Shaping a nanobody against an Actinomycetota endonuclease

The target is an endonuclease from Actinomycetota, or possibly one domain of it.

Target sequence: MAEILARDGAECIWCRRPIDVGLVEATTEHLVPRIKGGPSIIENEVAACRRCNGQRGHVTPAEWIDECERRGWEPNRTAVIAALRRLETAFAERGGMRRIRPYVASQLRRLTKHERKN

Starting nanobody: QVQLVESGGGSVQAGGSLRLSCAASGRTSSIPNMAWFRQAPGKERENVAVIWLRLGLTYYAESVKGRFTISRDNAKNTVYLQMNSLKPEDTAVYYCAASSSSGIRVTDPNSFDYWGQGTQVTVSS

Structure prediction before any mutation:
């Protein structure tokens, strides 16, 4: 937990509510879900409030960002992209994890495809 | 709105210990975290330790893990840095920092609004 908060800041990555002031329950979650092959490494962990962690379930990062925006929230898209890129670096340096490499690449492609036109 | 005053710096032989204190005054009840930073001559200010006051979590830079401990006094608005097994490379000016904002990146000195004056720590070999 402390390393994730130091890396990313003490807010929910999805709804942006602060998690360091005692107003919401803080959790860690796998950015790529364990059931999808997501590894138990810190590069795959993000801070989220209990509500967002529970409501996301196993939805992909890009789909969940779309749902967060539809709800009127402002998910931290930049931090999600950064986390997916850290996972790609971890795959390249450590090898293995072949099952989730296409998942991460697809999510990065989807998340970065529509950022540029402004 | 918040004033921070460090104390406890000084000179010590390598392997020795020092305890720094940071007394906070003013509007301290809304502060979500406090931190210690240090700056050696010719180097950038770097994070040493963080405490998230309401979460009860602590964070340490890798170079000080296992040697330094950040803590708070429950009865006072005071945060401590216990520095054990000191090395010459720990020589620096040590600063206490606080932010009025939540959710900040606590290792970035630019995220902090309030700073103490600094206290010199010198570790001789």
């Amino acid at each position: 937990m402390a390393e994730i908060l130091a890396r990313d800041g003490a807010e929910c990555i999805w709804c942006r509510r602060p998690i360091d002031v005692g107003l919401v329950e803080a959790t860690t979650e796998h950015l790529v879900p364990r059931i999808k092959g997501g590894p138990s490494i810190i590069e795959n962990e993000v801070a989220a409030c209990r509500r967002c962690n529970g409501q996301r379930g196993h939805v992909t990062p890009a789909e969940w960002i779309d749902e967060c925006e539809r709800r009127g929230w402002e998910p931290n898209r930049t931090a999600v992209i950064a986390a997916l890129r850290r996972l790609e670096t971890a795959f390249a340096e450590r090898g293995g994890m072949r099952r989730i490499r296409p998942y991460v690449a697809s999510q990065l492609r989807r998340l970065t495809k529509h950022e540029r036109k402004n | 709105q918040v004033q921070l005053v460090e104390s406890g710096g000084g000179s010590v032989q390598a392997g020795g210990s020092l305890r720094l204190s940071c007394a906070a005054s003013g509007r301290t009840s809304s502060i979500p975290n406090m931190a210690w930073f240090r700056q050696a001559p010719g180097k950038e200010r770097e994070n040493v330790a963080v405490i998230w006051l309401r979460l009860g979590l602590t964070y340490y830079a890798e170079s000080v893990k296992g040697r330094f401990t950040i803590s708070r006094d429950n009865a006072k608005n005071t945060v401590y840095l216990q520095m054990n097994s000191l090395k010459p490379e720990d020589t620096a000016v040590y600063y206490c920092a606080a932010s009025s904002s939540s959710g900040i990146r606590v290792t970035d000195p630019n995220s902090f609004d309030y700073w103490g004056q600094g206290t010199q720590v010198t570790v001789s070999s």

The site lies near the target's N-terminus, taking in a helix that runs from A2 to D8 and loop residues including M1, A10 and P18 through G22. Numbering is sequential along each chain and follows no antibody scheme.

All structures and binding outcomes here are computed, and none is measured. Each trial mutates the reference, the best binder so far.

Trial 1. If R54K and L57N go into the binder's CDR2, is the complex more or less stable? Prediction: much less stable. In the reference, R54 rests against target V21 and L57 against target M1, but the variant has no reliable pose. Lysine lacks arginine's flat guanidinium group, and asparagine is a polar replacement for a greasy side chain. Either could be responsible.

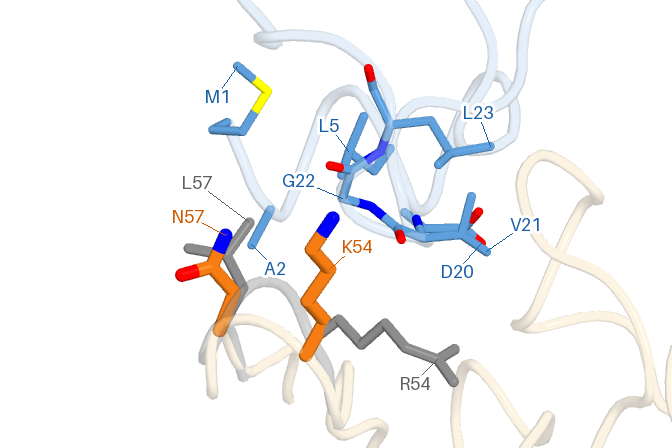
R54K and L57N on the reference pose near target M1 and V21, with old side chains gray, new ones orange and target residues blue. The close-ups each come from a single predicted structure, whose polar contacts are dashed; only those that persist from model to model count as bonds in the text.

Trial 2. Is W52L bad news for binding? Prediction: yes, it is bad news. This CDR2 tryptophan covers A2, L5 and A6 on the target helix, and with leucine the binder's placement becomes uncertain. Leucine is still hydrophobic, but probably too small to cover that patch.

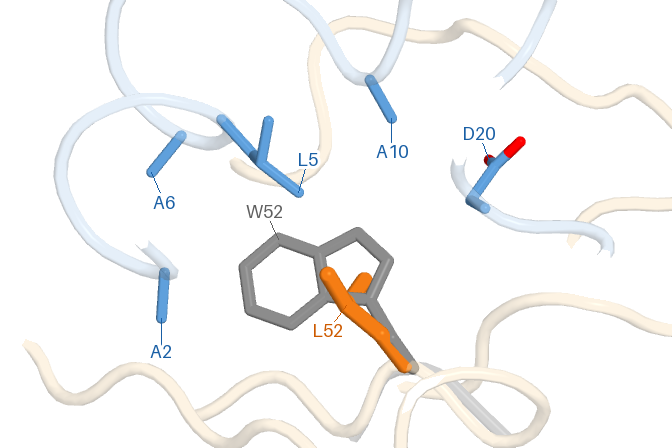
W52L beside target A2, L5 and A6.

Trial 3. Gain, loss or no change from L55Y? Prediction: a loss. L55 in CDR2 nestles against target I19 and D20, whereas the tyrosine variant finds no convincing fit. A long, rigid ring may not suit the space beside this loop.

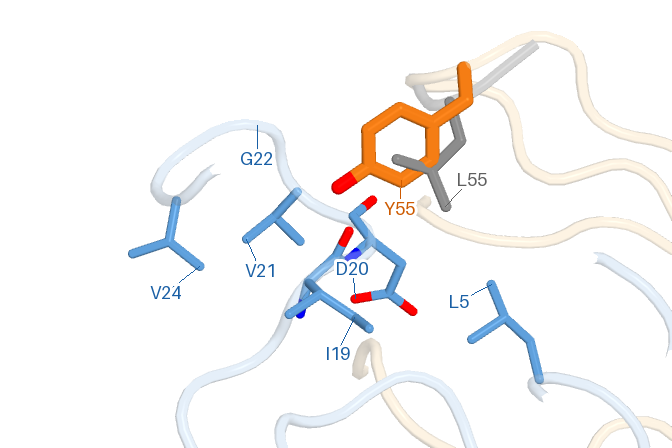
L55Y on the reference pose, near target I19, D20 and V21.

Trial 4. Does W52R make the complex more or less stable? Prediction: much less stable. Tryptophan's packing on target A2, L5 and A6 gives way to an unsettled pose. Arginine fares worse than leucine, plausibly because it both removes the ring and brings charge to a nonpolar patch.

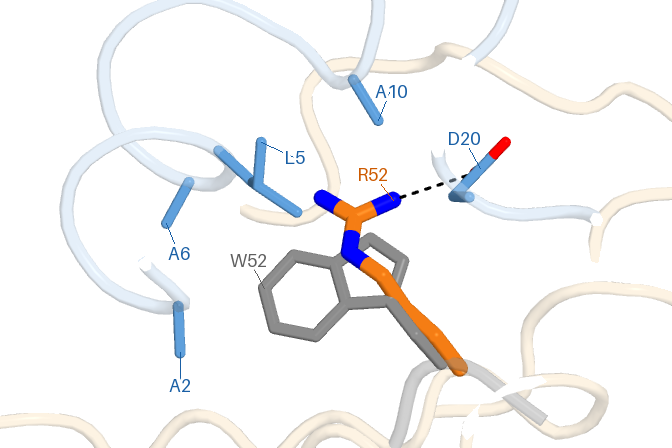
W52R beside target A2, L5 and A6.

Trial 5. May I ask whether G103L hurts binding? Prediction: yes, severely. G103 in CDR3 hydrogen-bonds through its backbone to target D20, and no dependable pose emerges with leucine. Having no side chain, glycine can approach closely and bend unusually, and leucine probably prevents one or both.

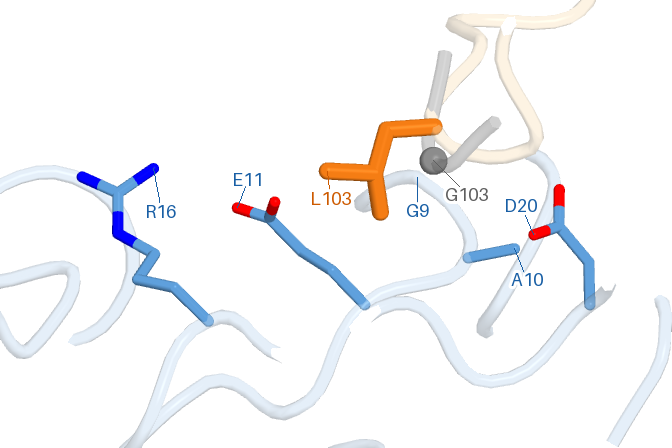
G103L on the reference pose, near target A10, E11 and D20.

Trial 6. Gain, loss or no change from P32Y with T58A? Prediction: a gain. Position 32 in CDR1 leans on target V21 before and after, while position 58 in CDR2 only grazes target A2 either way. Tyrosine may offer the valine a broader surface, but neither mutation can be credited alone. Both enter the reference.

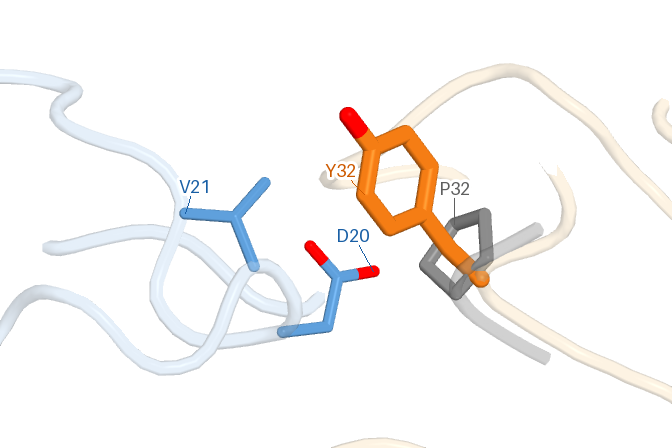
P32Y beside target D20 and V21.

Trial 7. If L55Y goes into this updated reference, is the complex more or less stable? Prediction: much less stable. Leucine again lies against target I19 and D20, and tyrosine again leaves the pose in doubt. A loss in both backgrounds suggests a problem local to position 55.

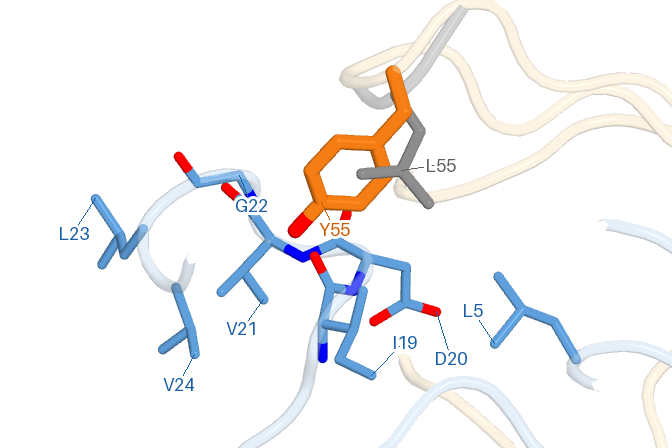
L55Y on the reference pose, near target I19, D20 and V21.

Trial 8. Is T107I bad news for binding? Prediction: neither good nor bad. At this CDR3 position, threonine and isoleucine both just brush target A6, so the extra hydrophobicity seems to find little use. Binder L55 also loses its packing on target I19, without evident cost. The reference keeps T107.

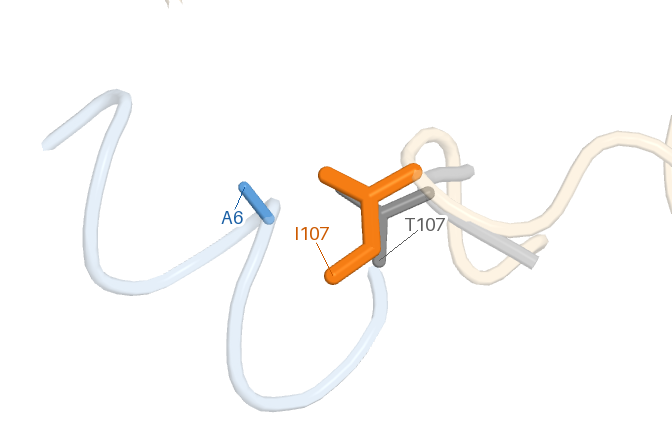
T107I beside target A6.

Trial 9. Gain, loss or no change from N33D with S102H? Prediction: a large loss. N33 in CDR1 lightly touches target D20, and S102 in CDR3 skims target P18, D20 and V21. The variant cannot be placed reliably. Aspartate could repel D20, or histidine could crowd the loop, and this trial cannot separate the two.

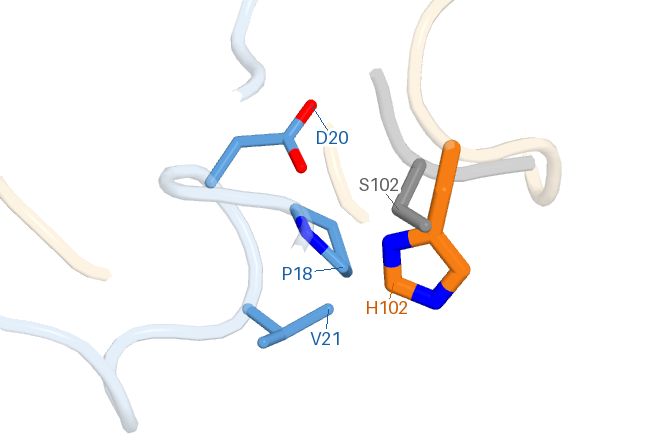
S102H on the reference pose, near target P18, D20 and V21.

Trial 10. With I104Q in CDR3, is the complex more or less stable? Prediction: more stable. Isoleucine makes only glancing contact with target G9, A10 and D20. With glutamine, the backbones of binder residues 103 and 104 both hydrogen-bond to the backbone of target A10. The benefit therefore looks indirect: removing a greasy, beta-branched side chain may let the loop settle. Q104 joins the reference.

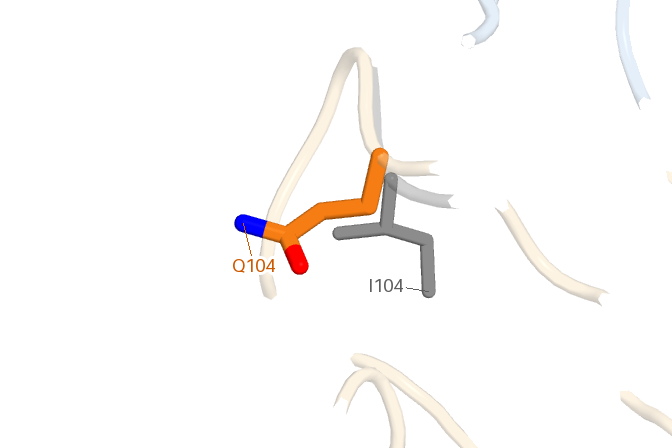
I104Q, with no target residue close enough to be drawn.

Trial 11. Does L55K spell trouble for binding? Prediction: yes, serious trouble. Leucine's fit against target I19 and D20 is replaced by no clear pose. Although lysine could in principle pair with D20, this result and those for tyrosine suggest that the spot prefers a compact, nonpolar side chain.

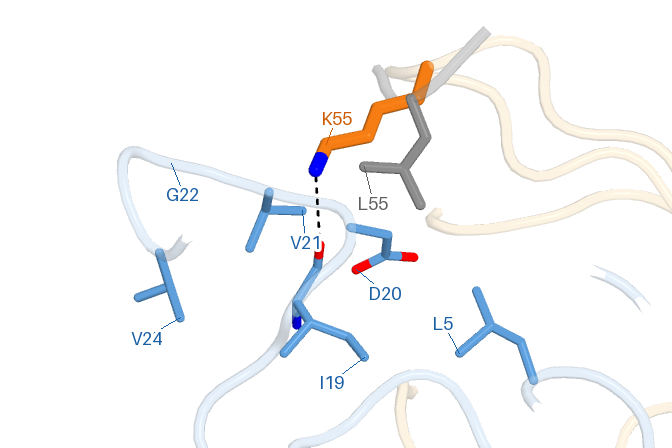
L55K near target I19, D20 and V21.

Trial 12. Gain, loss or no change from S102G? Prediction: a gain. Serine in the current reference presses on target P18, whereas glycine only skims P18, D20 and V21. Packing also disappears between binder L55 and target I19, and between binder R105 and target R7. These contacts do not explain the improvement, though a more flexible CDR3 might. G102 is carried forward.

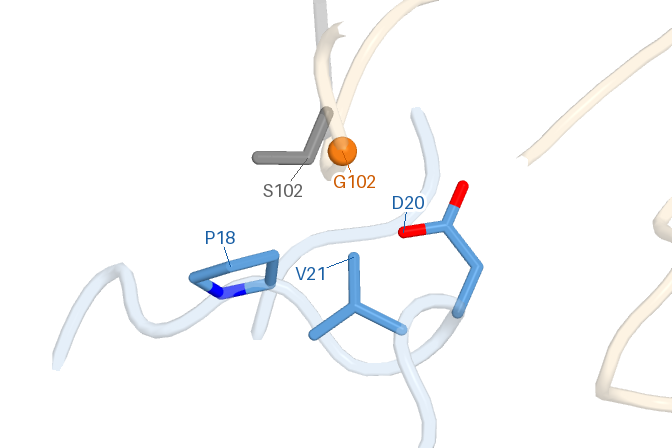
S102G beside target P18, D20 and V21.

Trial 13. If Q104H goes in, is the complex more or less stable? Prediction: about equally stable. Histidine keeps glutamine's backbone hydrogen bond to target A10, consistent with an interaction that needs no particular side-chain tip. Q104 stays.

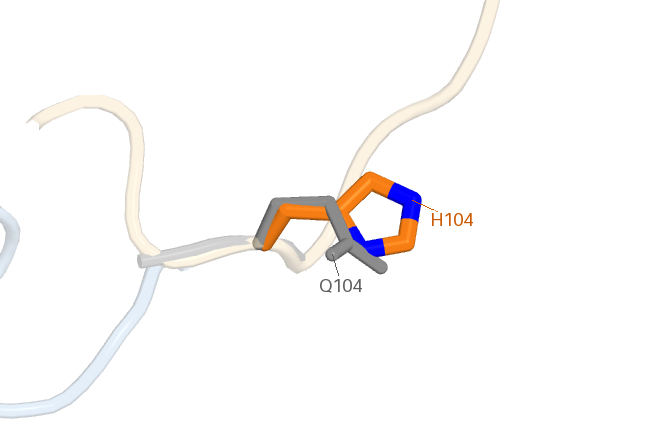
Q104H, with no target residue close enough to be drawn.

Trial 14. Is S99T bad news for binding? Prediction: neither good nor bad. This CDR3 position has no steady contact with the target as serine or threonine, so the added methyl group presumably has little to act on. S99 stays.

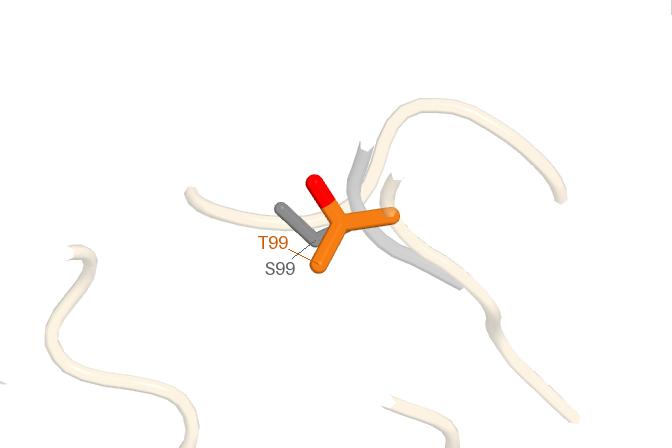
S99T, with no target residue close enough to be drawn.

Trial 15. Gain, loss or no change from Y32K? Prediction: a loss. Lysine still lies against target V21, as tyrosine does, so the contact alone does not account for the difference. A flexible, charged chain is probably a poorer partner for valine than an aromatic face. Y32 stays.

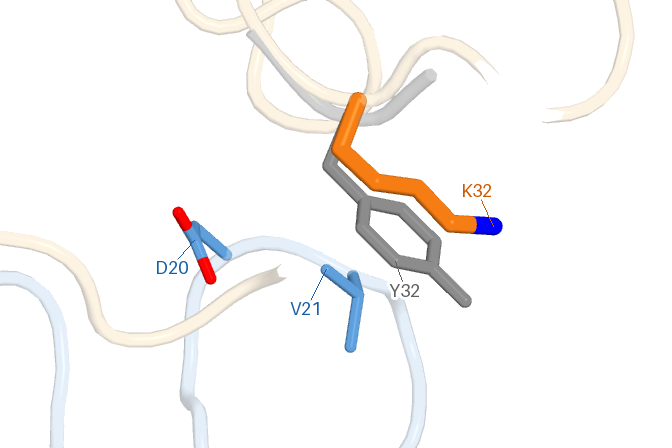
Y32K beside target D20 and V21.

Trial 16. Does Y59G leave the complex more or less stable? Prediction: much less stable. This CDR2 tyrosine spans target A2, E3 and A6, and without it no trustworthy pose remains. Glycine removes all of that side-chain packing and may also loosen the binder's own strand.

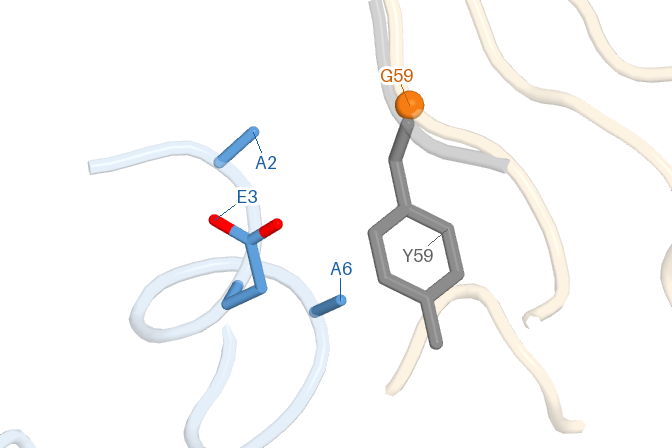
Y59G on the reference pose, near target A2, E3 and A6.

Trial 17. May I ask whether Q104H together with T107I hurts binding? Prediction: it neither hurts nor helps. H104 preserves the backbone bond to target A10. T107 sits against target A6 in this reference, and isoleucine only grazes it. The pair is as neutral as each mutation was separately, and neither is kept.

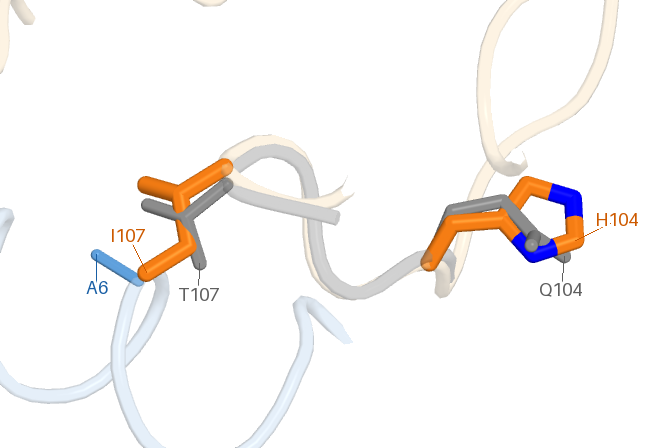
Q104H and T107I, with target A6.

The best design overall comes from trial 12 and carries P32Y, T58A, S102G and I104Q. It is predicted to bind far better than the starting nanobody, with a confidently modelled interface.

Final nanobody: QVQLVESGGGSVQAGGSLRLSCAASGRTSSIYNMAWFRQAPGKERENVAVIWLRLGLAYYAESVKGRFTISRDNAKNTVYLQMNSLKPEDTAVYYCAASSSGGQRVTDPNSFDYWGQGTQVTVSS

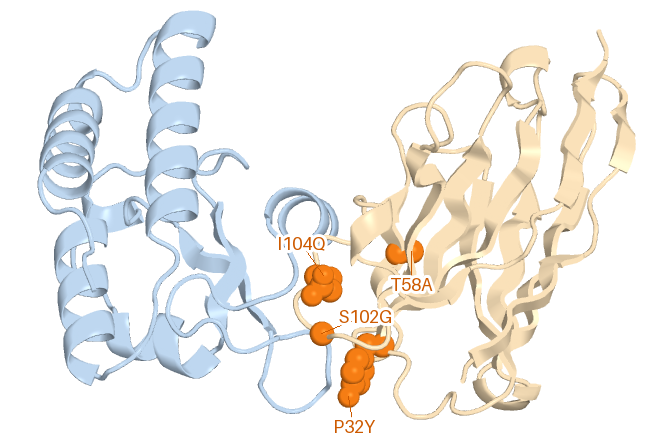
The final complex, with the target pale blue, the binder pale orange and side chains that differ from the start as orange spheres.

So what does this target want from a binder? On its helix, the predictions favor broad aromatic side chains: binder W52 over target A2 and L5, also reaching D20, and binder Y59 over target A2, E3 and A6. Around them, binder L57 meets target M1, and framework K65 forms a salt bridge with target E3, though neither is tested alone.

At target D20 and V21, the predictions favor a compact, nonpolar L55 and tyrosine over lysine at binder position 32. In the final model, binder N33 hydrogen-bonds to target D20 and binder R54 to the backbone of target V21. Both are mutated only within losing pairs, so their individual worth is uncertain.

In CDR3, the predictions favor glycines at 102 and 103 and glutamine or histidine at 104, with the binder's backbone bonding to target A10 and D20. Positions 99 and 107 tolerate the modest changes tried. The changes to avoid are shrinking the aromatics at 52 and 59, adding positive charge at 32, 52 or 55, and adding bulk at 55 or 103.